The starting design is an antibody Fv modelled against EthD, an ethyl tert-butyl ether degradation protein from Gammaproteobacteria. It sits over the end of a helix and the loop and strand that follow. All structures and outcomes here are computed, with each effect judged by comparing predicted interfaces rather than by measurement.

Target: MVYARTAFFQGTLTAPERQEFQDYMRAEVVPILQTFPGMQTLQLNFPEVIDPAGPQDLLLMMQHTYADQAAMDAALASERRTLSMHATNKILDKLAILVYHVNFQREALEPSLAK

Starting design: VH: QVQLVQSGAEVKKPGSSVKVSCKASGGSFSDYAIIWVRQAPGQGLEWMGRIYPGFDSTNYAQKFQGRVTITADKSTTTAYMELSSLRSEDTAVYYCARSGNGLKKFSFSDWGQGTLVTVSS VL: DIQMTQSPSTLSASVGDRVTITCRASQSSIITFAWYQQKPGKAPKLLIYKASNLESGVPSRFSGSGSGTEFTLTISSLQPDDFATYYCQQRYKNQTTFGQGTKLEIK

The two are predicted to dock like this:
């Protein structure tokens, strides 16, 4: 069962501040995340349109996956995780951004209407 | 678990400066913000500024810009607030407080005991 | 700079009453919005963070809500320990602001 750790970033930013956040995450944080032991995938999802009932302050949903829970726990216990937290906290403090995490058990299912 | 212990009360003359210390124990000093807040007698809370010791990042309230300096010494886990050009209206209790983590990153659950600074001629 | 206005400035109420304190801001940040209780001679105590989340150890009679530029703190059934001064707080950009306070007095 694939496990996913997902970070949800929330904040009220101007368009230039949102661009600054995105550029910083790509340049300063992603390279550290890519060194996490056992990580299979890393995805950055930047909201384009949020339904009126959805969280209008969502800035980014960032997800990284692992083969099982033990692999995920080992990555989260590593010094790589500490380095990424430090780098991330710099922009979160500057722009007043919150982050919270949800760990998921992930099911990947195929479409049923394939030819 | 976290304790913030501030320096003792001070009596100052107008025109002088005061430096209040805030010693943090328990928890990581570099991972959280420290703010300074003052409260004049019978008045509300007034934010003065913030330091993030892990990055030596400071921000000051516009009212105090140019008069306040906030610093931190990671080796002693102590934050400092210095207010210059003191006037009688600077008479107040000065508090330090530490941010939380996660969803509490911008709120303050741990407060120092307060330091009374009296400015009189 | 952000101005935060609390209302009322003083509120008289009896034990058992439901009370509501309101904070309005010219700009708002729900994720940074918090409420504090302060008793004379004591440091403020965090009650509510992120507008509606109850701090650990705070009685469930306290609740917070907010939308747009208006935030409320509600005490559903006032207890003797609740007579104090209450402050709202938020951070917008790099500035942190407290409301001017609401003194809750026994009637």

Numbering is sequential along each chain, not by an antibody scheme. Binder residues are marked VH or VL, and unmarked residues belong to the target.

At the center, D93 forms a salt bridge with VL R91 and rests against VH Y52. VH F55 lies on the helix, while VH F106 covers the nonpolar stretch A96, I97 and L98. To one side, VL K93 pairs with E17. This design is the first lead.

## Variant 1

VH Y52 touches D93, VH F106 covers A96 to L98, and VL K93 pairs with E17. What comes of VH Y52H + VH F106Y + VL K93W?

Prediction: The variant is a far poorer predicted binder and cannot be placed reliably on the target. No single replacement can be blamed.

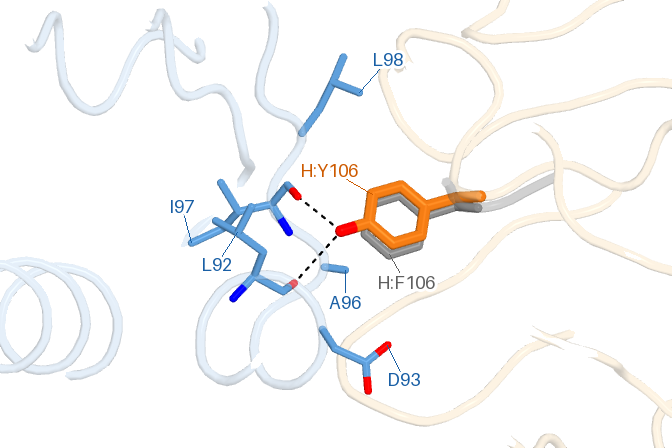
VH F106Y near L92, D93 and A96 to L98, with the old side chain gray, the new one orange and target residues blue. Each close-up shows one of several predicted models, with close polar atoms joined by dashes; the discussion ignores those that don't recur across predictions.

## Variant 2

VH F55 rests on N89 and K90. How does a positive charge fare here, in VH F55R?

Prediction: Predicted binding is about the same, so the starting design stays. The arginine touches N89 and forms a salt bridge with D93, as does VH K105, but VL R91 loses its own. The charges may simply be trading places.

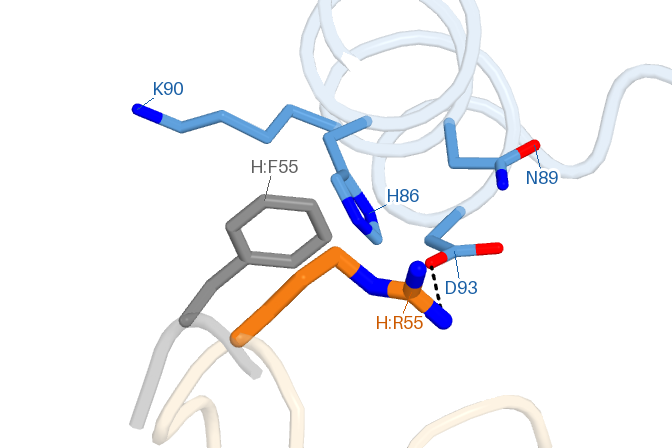
VH F55R beside H86, N89, K90 and D93.

## Variant 3

What if the same ring on N89 and K90 becomes a smaller, branched side chain, through VH F55L?

Prediction: This is a better predicted binder and becomes the current lead. Leucine keeps both contacts and reaches D93, which also gains a hydrogen bond from VH S57. It probably fits the helix more closely than the flat ring.

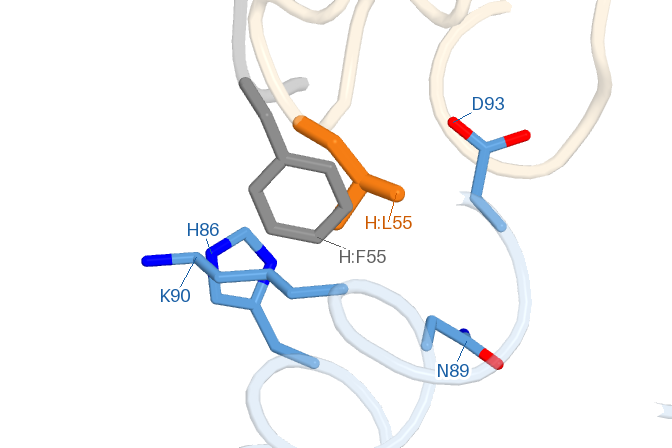
VH F55L with H86, N89, K90 and D93.

## Variant 4

VH K105 lies against L92. What does removing its charge with VH K105L do?

Prediction: The result is a poorer predicted binder than the current lead, despite new polar contacts elsewhere. Leucine leaves L92 and only grazes I97 and L98, suggesting that lysine's reach or polar tip is useful.

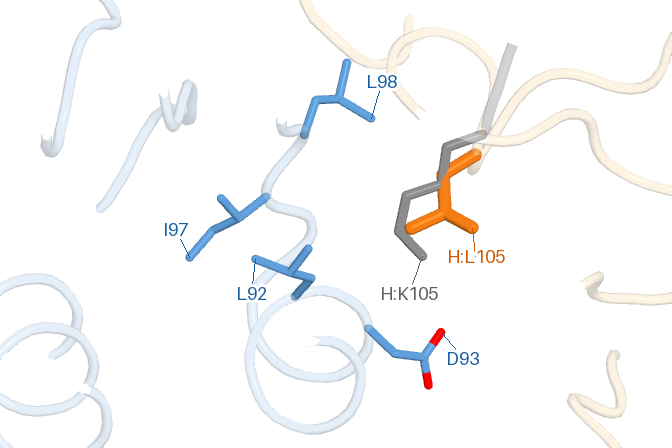
VH K105L among L92, D93, I97 and L98.

## Variant 5

VL N94 has no lasting contact with the target. How does VL N94T fare?

Prediction: Modelled binding is essentially unchanged, and the current lead stays. Threonine merely brushes K94, apparently too lightly to matter.

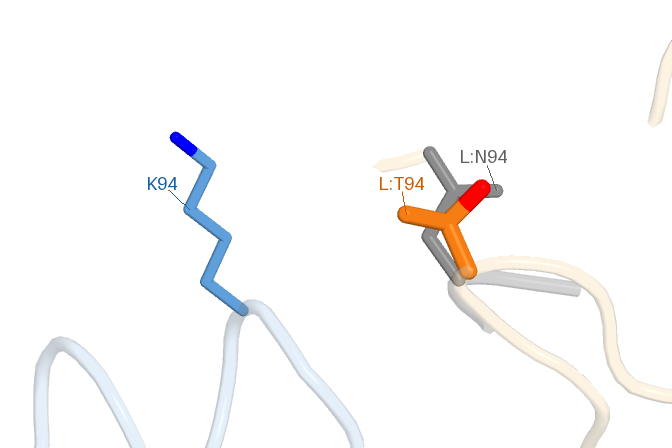
VL N94T near the target's K94.

## Variant 6

VH S57 hydrogen-bonds to D93. What follows when VH S57T adds a methyl group?

Prediction: The variant is a comparable predicted binder and is not kept. Threonine's hydroxyl makes the same bond, which likely explains the tie.

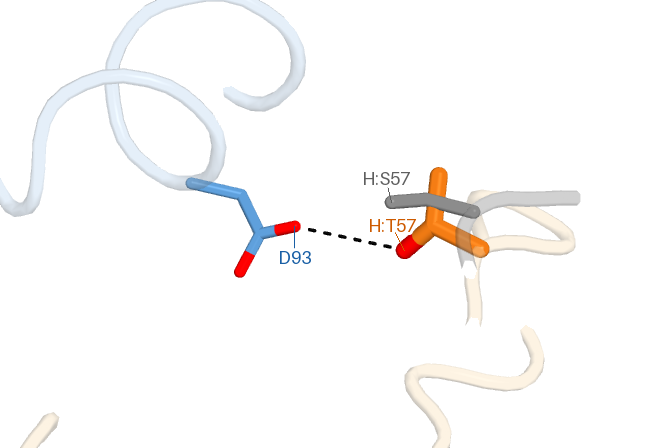
VH S57T beside D93.

## Variant 7

VL K93 forms a salt bridge with E17. What happens with another basic side chain, VL K93R?

Prediction: Expected binding stays level, and lysine remains. Arginine keeps the bridge, lies against E17 and hydrogen-bonds to the backbone of T12. The charge common to both may be what counts.

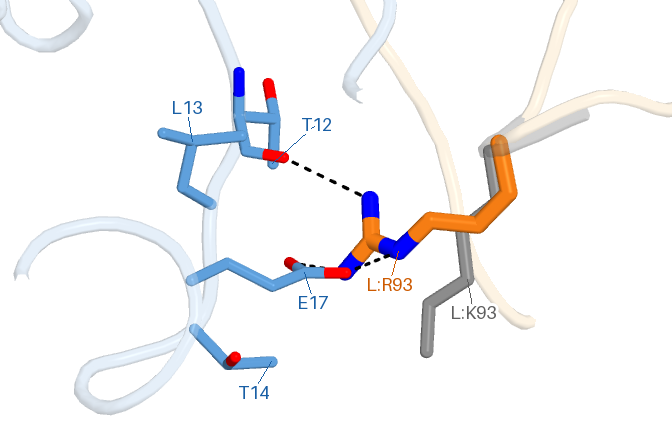
VL K93R with T12, L13, T14 and E17.

## Variant 8

VH R50 only skims D93. What is the effect of an aromatic ring here, VH R50F?

Prediction: It makes a poorer predicted binder. Phenylalanine finds no stable contact, and D93 loses its hydrogen bond from VH S57 and its salt bridge with VL R91, pairing with VH K105 instead. VH R50 may help organize this polar network.

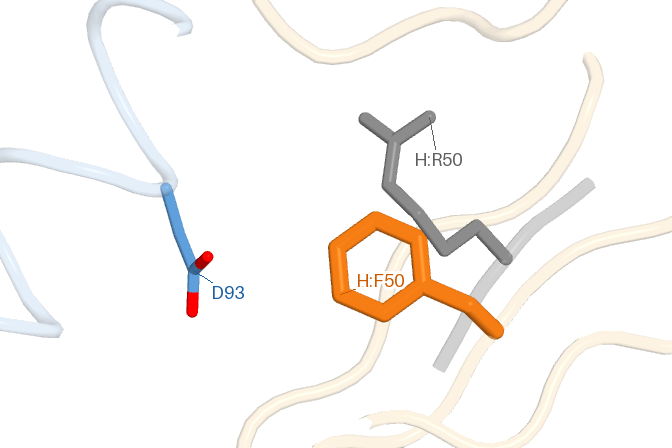
VH R50F near D93.

## Variant 9

VL R91 forms a salt bridge with D93, hydrogen-bonds to its backbone and leans on A96. How does VL R91I compare?

Prediction: This is a far poorer predicted binder, with no dependable placement on the target. Isoleucine can make neither polar interaction, a likely cause.

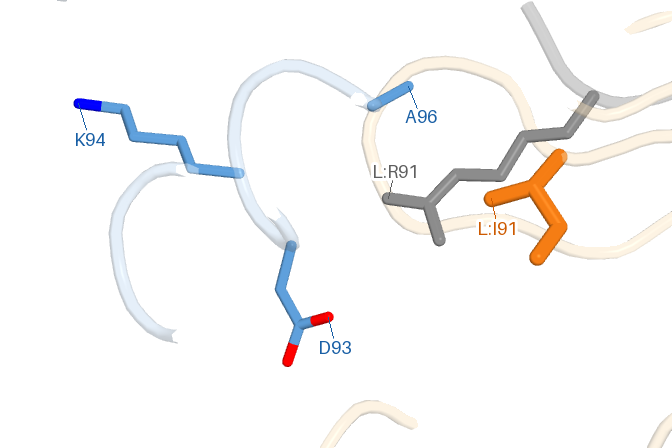
VL R91I with D93, K94 and A96.

## Variant 10

VH G54 lightly touches H86. What does giving it a side chain, in VH G54T, do?

Prediction: Predicted binding hardly moves, and the current lead stands. Threonine also just grazes H86, perhaps being too short to do more.

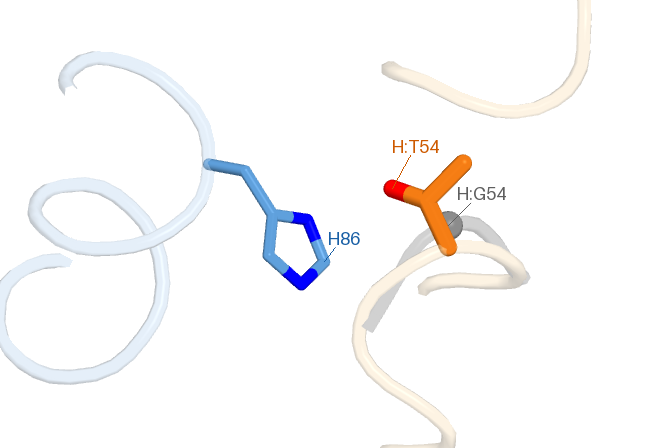
VH G54T beside H86.

## Variant 11

VH P53 and VL N94 make no consistent contact, and VH G54 brushes H86. What comes of VH P53L + VH G54F + VL N94T?

Prediction: The variant is a far better predicted binder, and all three replacements enter the current lead. VH F54 lies across M85, H86 and N89, and its backbone hydrogen-bonds to H86. VH L53 has no regular contact, and VL T94 skims D93 and K94. Elsewhere, hydrogen bonds form from VH K105 to N89 and from VL Y92 to E17, while VH S57 loses its bond to D93.

The ring's broad cover of the helix is a plausible contributor, and VL N94T did little alone. Still, neither VH replacement is tested separately, so the credit belongs to the combination.

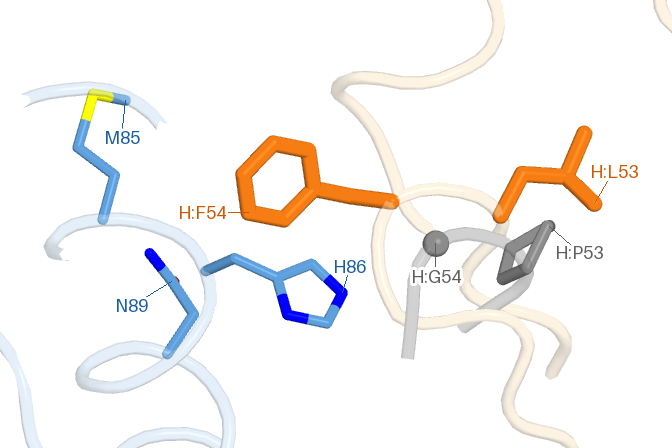
VH G54F + VH P53L with M85, H86 and N89.

## Variant 12

VH Y52 now grazes N89 and D93, VH L55 sits on H86, N89, K90 and D93, and VH F106 covers A96 to L98. How does VH Y52I + VH L55M + VH F106S fare?

Prediction: A far poorer predicted binder results, and its position on the target is uncertain. Losing the ring over the nonpolar stretch is a reasonable suspect, but the three effects cannot be separated.

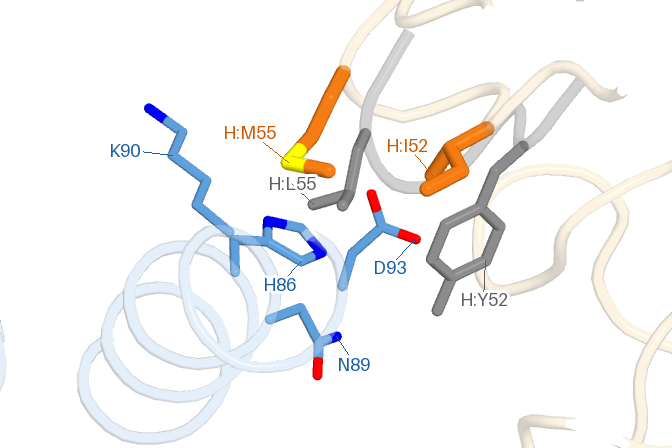
VH L55M + VH Y52I near H86, N89, K90 and D93.

## Variant 13

VH F106 covers A96 to L98, VL I30 brushes T12, and VL R91 holds D93 and touches A96. What about VH F106R + VL I30G + VL R91T?

Prediction: Together they give a far poorer predicted binder. VH R106 forms a salt bridge with D93, touches L98 and hydrogen-bonds to the backbones of L92 and I97. VL T91 only grazes A96, VL G30 has no lasting contact, and some VL contacts with E17 disappear. The new polar bonds apparently cannot make up for the combined losses.

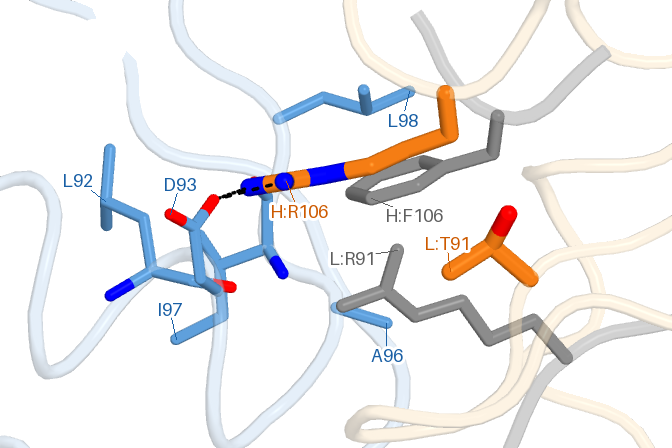
VH F106R + VL R91T among L92, D93 and A96 to L98.

## Variant 14

VH L55 rests on H86, N89, K90 and D93, all polar residues. What happens with a polar side chain of similar size, VH L55N?

Prediction: This is a far poorer predicted binder. Asparagine keeps only a faint contact with K90. The hydrogen bonds from VH F54 to H86 and VL Y92 to E17 vanish, as does the VL R91 salt bridge. Polar residues also expose carbon surfaces, which leucine probably covers better.

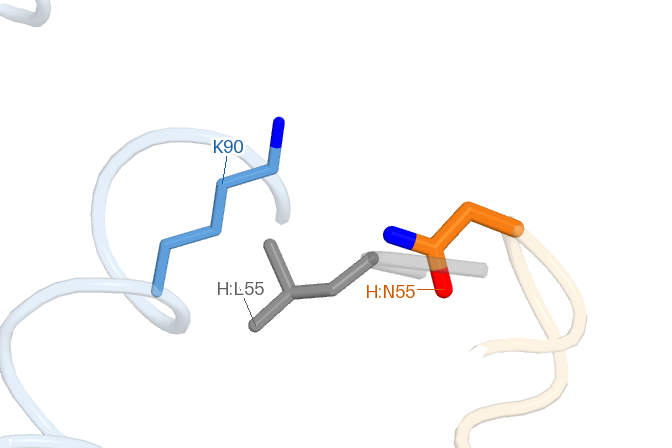
VH L55N near K90, with the old binder superimposed on the new pose.

## Variant 15

VH Y52 makes only glancing contact with N89 and D93. What does a small amide do here, in VH Y52N?

Prediction: The variant is a better predicted binder and becomes the current lead. Asparagine hydrogen-bonds to D93, probably because its shorter side chain puts a donor at a suitable distance. VH K105 shifts its hydrogen bond from N89 to the backbone of I97, VL T94 settles against K94, and VH F54 loses its backbone bond to H86.

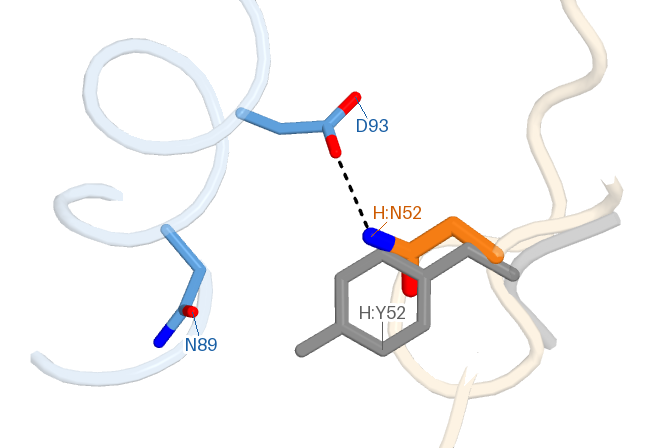
VH Y52N beside N89 and D93.

## The resulting design

The best design overall carries VH Y52N + VH P53L + VH G54F + VH F55L + VL N94T. It is a far better predicted binder than the start, with a confidently modelled interface.

Final design: VH: QVQLVQSGAEVKKPGSSVKVSCKASGGSFSDYAIIWVRQAPGQGLEWMGRINLFLDSTNYAQKFQGRVTITADKSTTTAYMELSSLRSEDTAVYYCARSGNGLKKFSFSDWGQGTLVTVSS VL: DIQMTQSPSTLSASVGDRVTITCRASQSSIITFAWYQQKPGKAPKLLIYKASNLESGVPSRFSGSGSGTEFTLTISSLQPDDFATYYCQQRYKTQTTFGQGTKLEIK

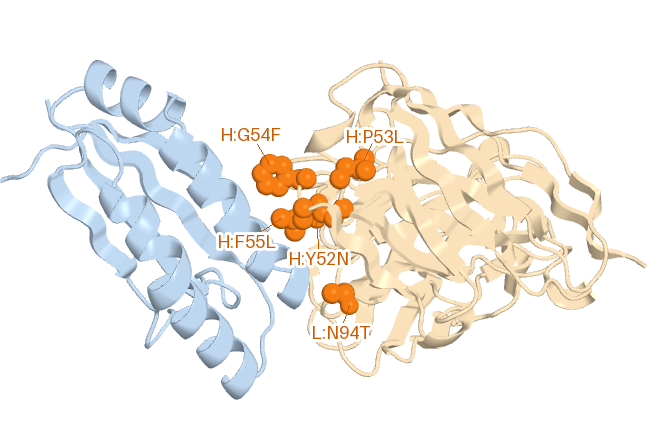
The whole final complex, with the target pale blue, the binder pale orange and side chains that differ from the start as orange spheres.

## What the target wants

On the helix from M85 to D93, the predictions favor nonpolar cover. At VH 55, leucine does better than phenylalanine and far better than asparagine, while arginine only matches phenylalanine. A ring at VH 54 extends that cover, though it is tested only alongside VH L53 and VL T94.

Around D93, they favor well-placed polar partners: arginine at VL 91, a short hydrogen-bond donor at VH 52, and arginine nearby at VH 50. Lysine suits VH 105, and either lysine or arginine at VL 93 pairs with E17. Phenylalanine at VH 106 appears worth keeping over A96 to L98, although it is never replaced alone.

The predictions argue against nonpolar replacements for VL R91, VH R50 or VH K105, and against a short polar side chain at VH 55.